The target is a YARHG domain-containing protein from Hyphomicrobiales.

Target sequence: MPRLLMISLCLSLSTAPAFAQALCDEMWAERNAIYFDAGYCFKTTRAKAAFGDNADCRYDNIADVPLTARNRADIADILQRERSAGCPR

Starting nanobody sequence: QVQLVESGGGLVQAGGSLRLSCVVSGSIDNADSYGWYRQAPGKQRELVAAIFGESVIYYVDSVKGRFTISKDNAKKTVYLQMNSLKPEDTADYFCNLKFRRRGGLDVWGQGTQVTVSS

In silico complex, binder last:
Amino acid sequence: MPRLLMISLCLSLSTAPAFAQALCDEMWAERNAIYFDAGYCFKTTRAKAAFGDNADCRYDNIADVPLTARNRADIADILQRERSAGCPR
Amino acid sequence: QVQLVESGGGLVQAGGSLRLSCVVSGSIDNADSYGWYRQAPGKQRELVAAIFGESVIYYVDSVKGRFTISKDNAKKTVYLQMNSLKPEDTADYFCNLKFRRRGGLDVWGQGTQVTVSS
Repeated sequence: MPRLLMISLCLSLSTAPAFAQALCDEMWAERNAIYFDAGYCFKTTRAKAAFGDNADCRYDNIADVPLTARNRADIADILQRERSAGCPR
Repeated sequence: QVQLVESGGGLVQAGGSLRLSCVVSGSIDNADSYGWYRQAPGKQRELVAAIFGESVIYYVDSVKGRFTISKDNAKKTVYLQMNSLKPEDTADYFCNLKFRRRGGLDVWGQGTQVTVSS
């Protein structure tokens, strides 16, 4: 009596989130555009390259950036969407 | 209701230029972003260029120096000037407006095809 049908489940662990990467890049750009407009001096190569190499920035410390209440709410919402999508920081 | 209509796509040889237009109808005061996206067959839609708020401009690395996004508020039109076109730029191009203040309204056009031949 053969009782052992090992169903070899190839659970496809297809990590197919090239879709997720494109969405993450969009949200990253959207969030950093708020910091750029408020005068933040970016630290990463990616952000500097995206937003004009800090040509006109004014605030080196993120805590000093004069974000409005609306800016902070928008950033928080975008960050939540990035977390829900599994985006890297 | 807000509607977006893209135009200006077509067939062009590599090294050529195209200008895309996106005419917006309806009330669009204080859009939070204006964007051009593209989707090649079998690929995900990707952001190409955006204007965040009134003046913060972003380009994806592959188009920097070749593409220019602009808008004309009086005509309610968003443009994408595409120079030095490459076969890799072949895609459907979509205009997008986002209104965070209007409950997160996210509006898309139907797209315009750009085909760049070798």

All structures and binding changes described here are computational predictions, and none has been measured.

## Trial 1

Phe52Tyr+Gly104Arg is predicted to enhance binding and becomes the running best. Binder Tyr52 covers target Ala29, Glu30 and Ala33, as phenylalanine did. Where glycine had no lasting contact, Arg104 takes over the salt bridge to target Glu30 from binder Arg100 and lies against the like-charged target Arg81. These new contacts may explain the gain, but neither mutation is tested alone.

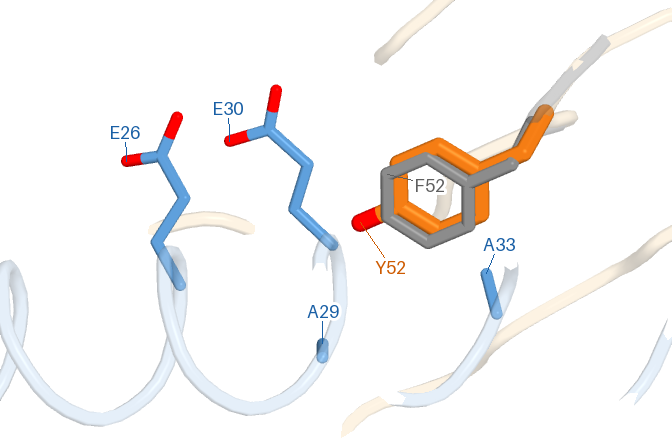
Phe52Tyr, with the old side chain gray, the new one orange, and target Ala29, Glu30 and Ala33 blue. Here and below, any dashes link polar atoms that lie close in one sampled model; the text follows the consensus of the predictions, so the two can differ.

## Trial 2

Relative to the running best, Tyr52Phe+Gly53Leu gives a better predicted binder, and both mutations are kept. The ring at binder position 52 retains its partners, while Leu53 reaches target Ile34 and Asp37, which glycine did not engage. Burial of the nonpolar Ile34 is a plausible source of the improvement.

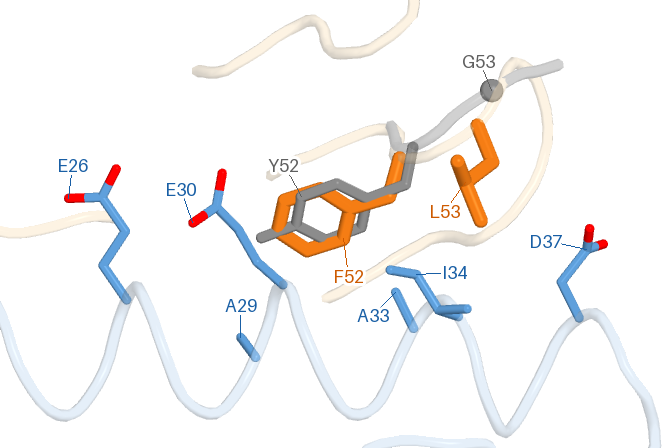
Tyr52Phe+Gly53Leu beside target Ala29, Glu30, Ala33, Ile34 and Asp37.

## Trial 3

When Tyr58Leu+Arg100Met is introduced, the modelled complex is far weaker, and the pair is dropped. In the running best, binder Tyr58 rests on target Ala29 and Ala50, while Arg100 touches target Arg70 and forms a salt bridge with Asp74. The variant cannot be placed reliably, so loss of the ring or the charge is only a possible cause.

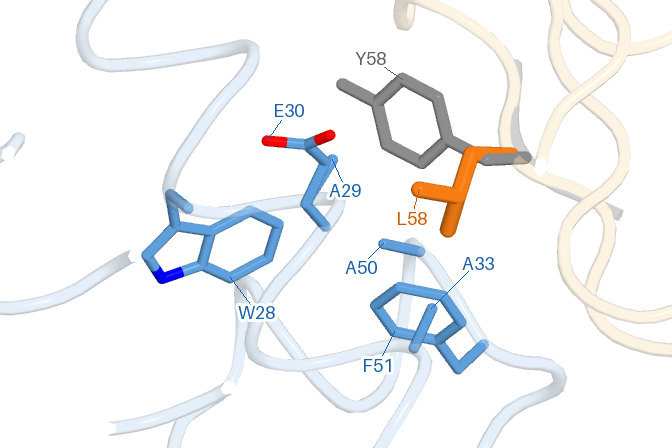
Tyr58Leu overlaid on the earlier pose, near target Ala29, Ala50 and Phe51.

## Trial 4

For Phe52Tyr+Arg100Trp+Arg101Phe, the prediction is enhanced binding, and this becomes the running best. Binder Trp100 trades the salt bridge for packing against target Glu30, Ile34 and Asp74. Phe101 meets target Arg70, whereas Arg101 had no stable partner, and Tyr52 keeps the contacts of phenylalanine.

Elsewhere, binder Asp32 gains a salt bridge to target Arg70, and binder Arg104 settles against target Arg81 again. Replacing the arginines with aromatic rings may bury more surface and ease repulsion near Arg70, although the individual contributions are not separated.

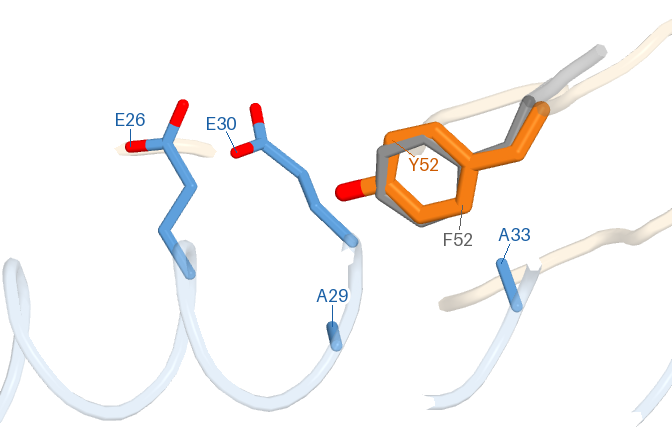
Phe52Tyr beside target Glu26, Ala29, Glu30 and Ala33.

## Trial 5

Relative to the running best, Tyr52Phe+Arg102Ser gives a much poorer predicted binder and is not kept. Binder Tyr52 lay on target Ala29, Glu30 and Ala33, and Arg102 had no persistent contact. The variant's position is uncertain, and since phenylalanine fitted at position 52 earlier, the contacts do not explain the loss.

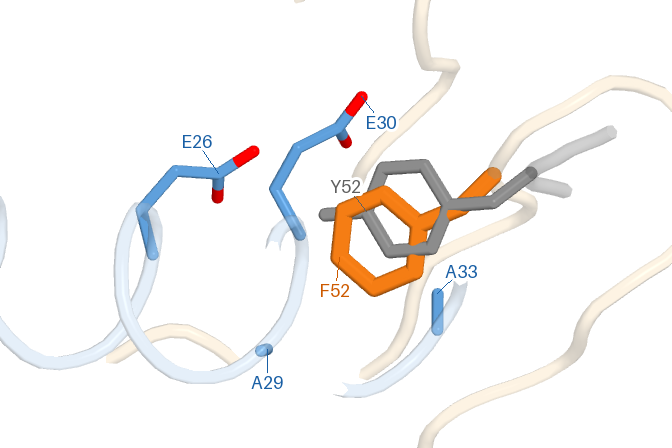
Tyr52Phe beside target Glu26, Ala29, Glu30 and Ala33.

## Trial 6

With Asp32Asn+Phe101Arg, the computed complex is much weaker, and the running best stands. Neutral Asn32 loses the salt bridge to target Arg70, and Arg101 leaves that residue to graze target Phe36 and Asp37. The binder shifts, breaking the hydrogen bond from its Tyr37 to target Glu26. Removing an acid while adding a positive charge probably makes the approach to Arg70 less favorable.

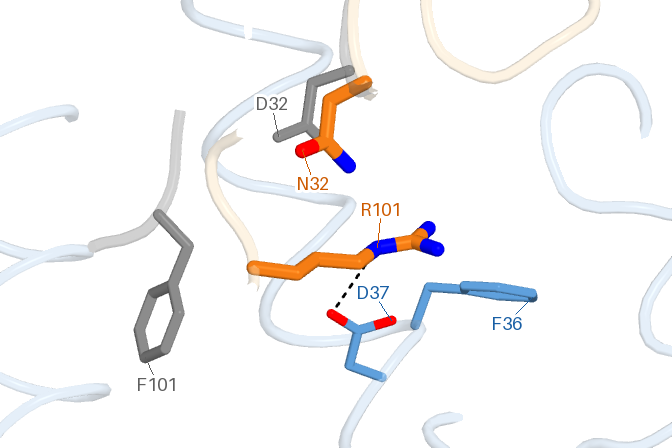
Asp32Asn+Phe101Arg with target Phe36 and Asp37, the old binder overlaid on the new pose.

## Trial 7

Asp32Ser+Val56Ile is predicted to reduce binding sharply and is discarded. Serine lacks the charge that paired binder Asp32 with target Arg70, and isoleucine may crowd the space Val56 fills among target Ala33, Phe36, Asp37 and Phe51. No dependable structure emerges to check either explanation.

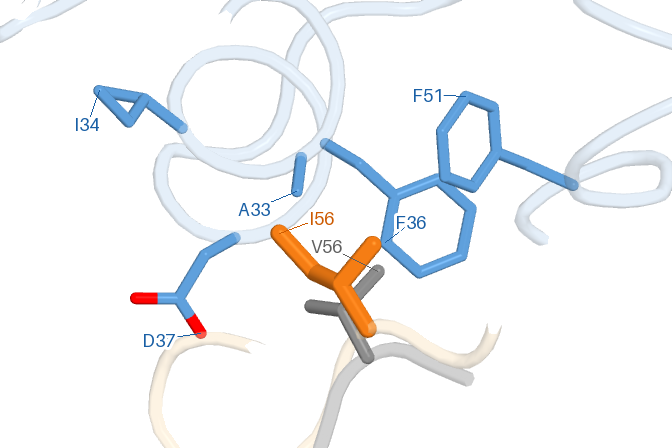
Val56Ile overlaid on the earlier pose, among target Ala33, Phe36, Asp37 and Phe51.

## Trial 8

Against the running best, Asp32Gly+Tyr58Phe yields a far poorer predicted binder and is set aside. Binder Phe58 preserves the packing against target Ala29, Ala50 and Phe51, but Gly32 no longer engages target Arg70. The missing salt bridge is the likelier cause, though added loop flexibility or the lost tyrosine hydroxyl could contribute.

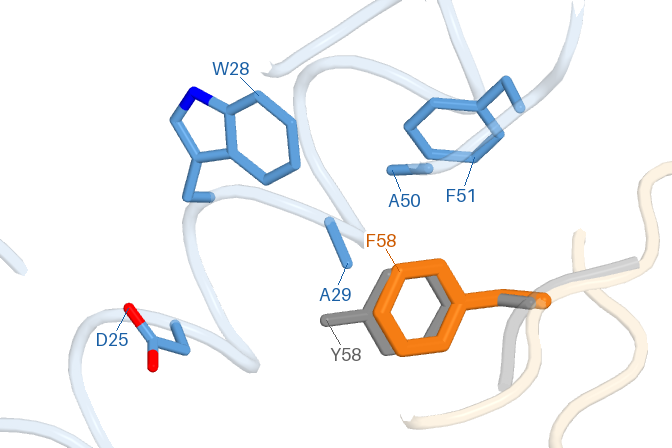
Tyr58Phe beside target Ala29, Ala50 and Phe51.

## Trial 9

When Tyr52Glu+Tyr58Glu+Lys98Gly is introduced, the predicted complex is far weaker, and none of the mutations is retained. The binder's tyrosines together covered target Ala29, Glu30, Ala33, Ala50 and Phe51, while Lys98 only brushed target Glu26 and Glu30. The variant finds no clear orientation, plausibly because it gives up aromatic packing and brings negative charge to an already acidic helix.

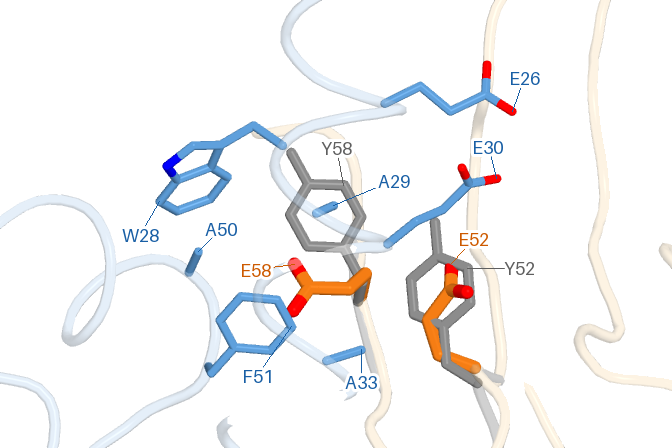
Tyr52Glu+Tyr58Glu overlaid on the earlier pose, near target Ala29, Glu30, Ala33, Ala50 and Phe51.

## Trial 10

The prediction for Leu53Phe+Tyr58Leu is greatly reduced binding, so the running best is unchanged. Phenylalanine may be too bulky where binder Leu53 meets target Ile34 and Asp37, and leucine lacks the flat face that Tyr58 presents to target Ala29, Ala50 and Phe51. The new contacts cannot be assigned with confidence.

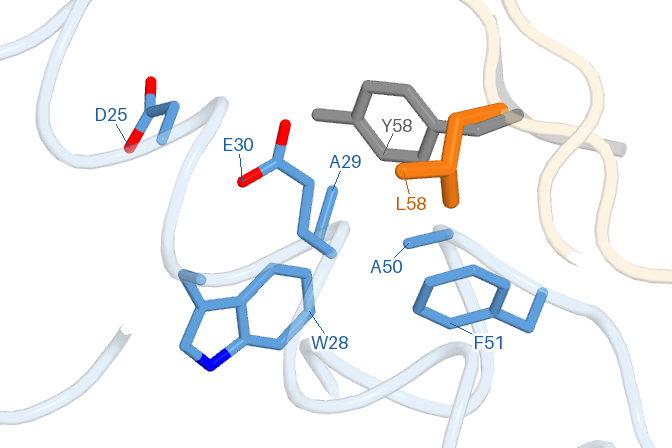
Tyr58Leu overlaid on the earlier pose, near target Ala29, Ala50 and Phe51.

## Trial 11

Relative to the running best, Leu53Arg+Val56Met+Tyr58Phe makes a much poorer modelled binder and is rejected. Binder Arg53 gives up target Ile34, forms a salt bridge with Asp37 and touches Phe51. The whole binder is displaced, with Met56 moving to target Trp28 and Ala50, and Phe58 to target Ala22.

Binder Tyr52 and Lys98 gain packing against target Glu26, as does Trp100 against target Ala29. However, binder Asp32 loses target Arg70, and binder Tyr37 loses target Glu26. The new contacts apparently do not compensate for the disrupted arrangement.

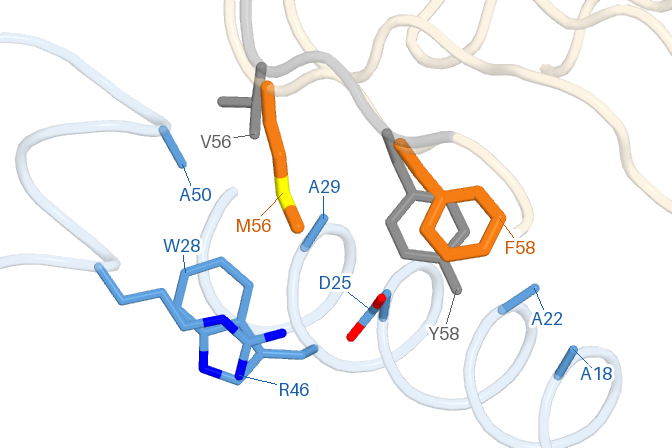
Val56Met+Tyr58Phe near target Ala22, Trp28 and Ala50, the old binder overlaid on the new pose.

## Trial 12

With Leu53Met+Ile57Phe+Lys98Tyr, the complex is expected to be much weaker, and the set is dropped. Binder Leu53 sat against target Ile34 and Asp37, Ile57 skimmed target Ala50 and Phe51, and Lys98 lay just within reach of target Glu26 and Glu30. Rings may fit poorly at these margins, but the variant's placement is too uncertain to tell.

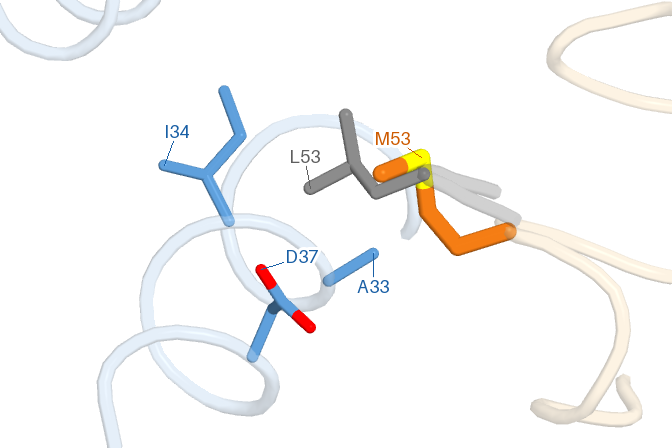
Leu53Met beside target Ala33, Ile34 and Asp37.

## Trial 13

Val56Ile+Arg104Asn is computed to reduce binding substantially and is not carried forward. Isoleucine adds bulk where binder Val56 meets target Phe36 and Phe51, and the short, neutral asparagine cannot reproduce the salt bridge from Arg104 to target Glu30. Either could be responsible, and no reliable geometry distinguishes them.

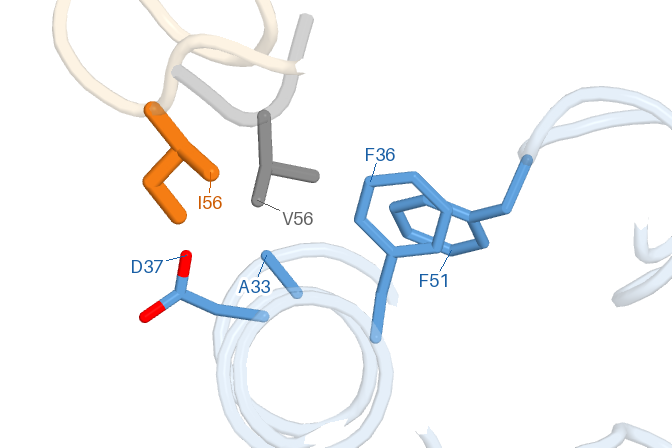
Val56Ile among target Ala33, Phe36, Asp37 and Phe51.

## Trial 14

Compared with the running best, Lys98Phe+Arg104Ile gives a far poorer predicted binder and is discarded. Both mutations replace positive side chains near target Glu30 with nonpolar ones, including the arginine that paired with it and leaned on target Arg81. Lost charge complementarity is a reasonable inference, although the variant has no well-defined binding mode.

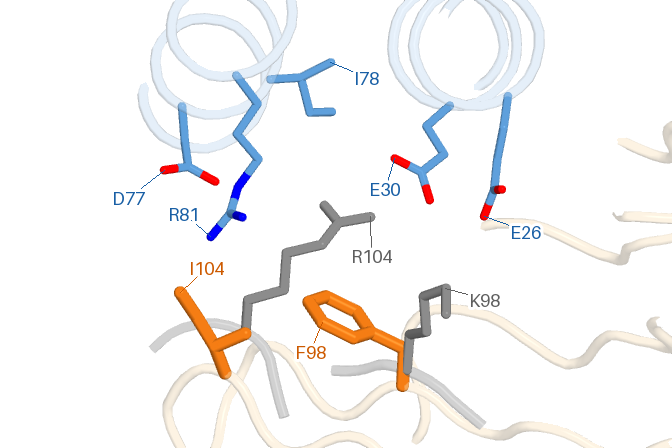
Lys98Phe+Arg104Ile overlaid on the earlier pose, near target Glu26, Glu30 and Arg81.

## Trial 15

When Asp32Leu+Ile57Leu is introduced, the modelled complex is much weaker, and the running best remains. Leucine at binder position 32 cannot pair with the charge of target Arg70, whereas Ile57 had only marginal contact with target Ala50 and Phe51. This points tentatively to position 32, but the new interface is unresolved.

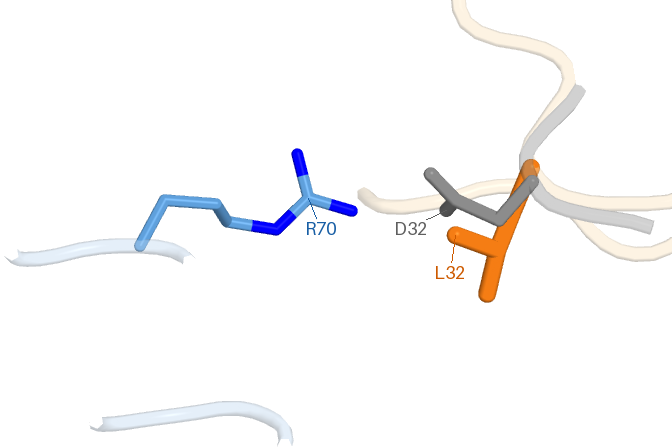
Asp32Leu overlaid on the earlier pose, near target Arg70.

## Trial 16

Tyr52Asp+Phe101Tyr is predicted to reduce binding severely and is not kept. Aspartate would replace the binder's ring over target Ala29 and Ala33 with a negative charge beside Glu30. Tyr101 adds a hydroxyl to the ring that met target Arg70. The first change seems more disruptive, but there is no trustworthy structure to confirm this.

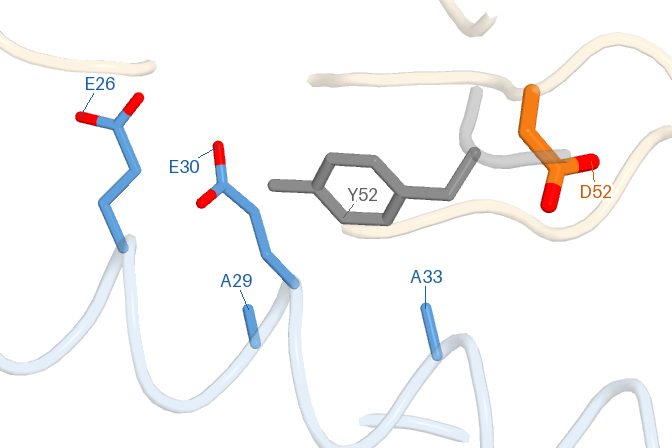
Tyr52Asp overlaid on the earlier pose, near target Glu26, Ala29, Glu30 and Ala33.

## Final design and target preferences

The best design comes from trial 4 and is predicted to bind far better than the start, with a confidently modelled interface. Its net mutations are Phe52Tyr+Gly53Leu+Arg100Trp+Arg101Phe+Gly104Arg.

Final sequence: QVQLVESGGGLVQAGGSLRLSCVVSGSIDNADSYGWYRQAPGKQRELVAAIYLESVIYYVDSVKGRFTISKDNAKKTVYLQMNSLKPEDTADYFCNLKFWFRGRLDVWGQGTQVTVSS

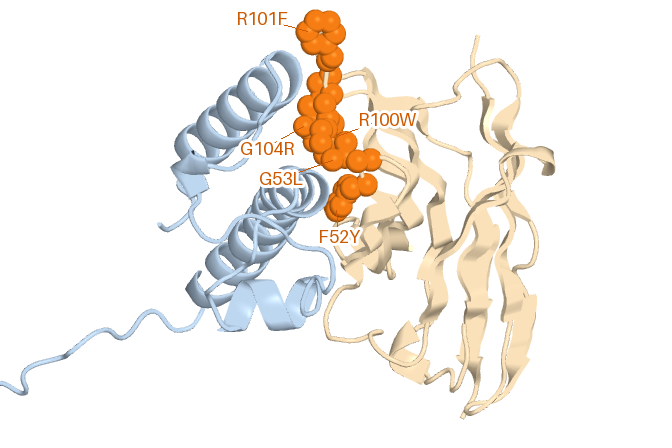
The final complex, with the target pale blue, the binder pale orange and side chains that differ from the start as orange spheres.

The predictions favor nonpolar and aromatic side chains in the binder's CDR2. These are a ring at position 52 over target Ala29 and Ala33, leucine at 53 against target Ile34, a compact valine at 56 by target Phe36 and Phe51, and tyrosine at 58 by target Ala50. Both phenylalanine and tyrosine at 52 appear in improved designs. In CDR3, they favor Trp100 against target Ile34 and Asp74, and Phe101 against target Arg70.

Charges are favored where they have a partner, as with binder Asp32 and target Arg70, or binder Arg104 and target Glu30. The framework adds contacts that no trial mutates, including hydrogen bonds from binder Tyr37 to target Glu26 and from binder Lys64 to the backbone of target Ala49.

The predictions disfavor combinations that remove either salt bridge, put an acid at binder position 52 or 58, replace Tyr58, enlarge Val56, or exchange Leu53 or Lys98. Because every trial combines mutations, these preferences for individual positions remain inferences.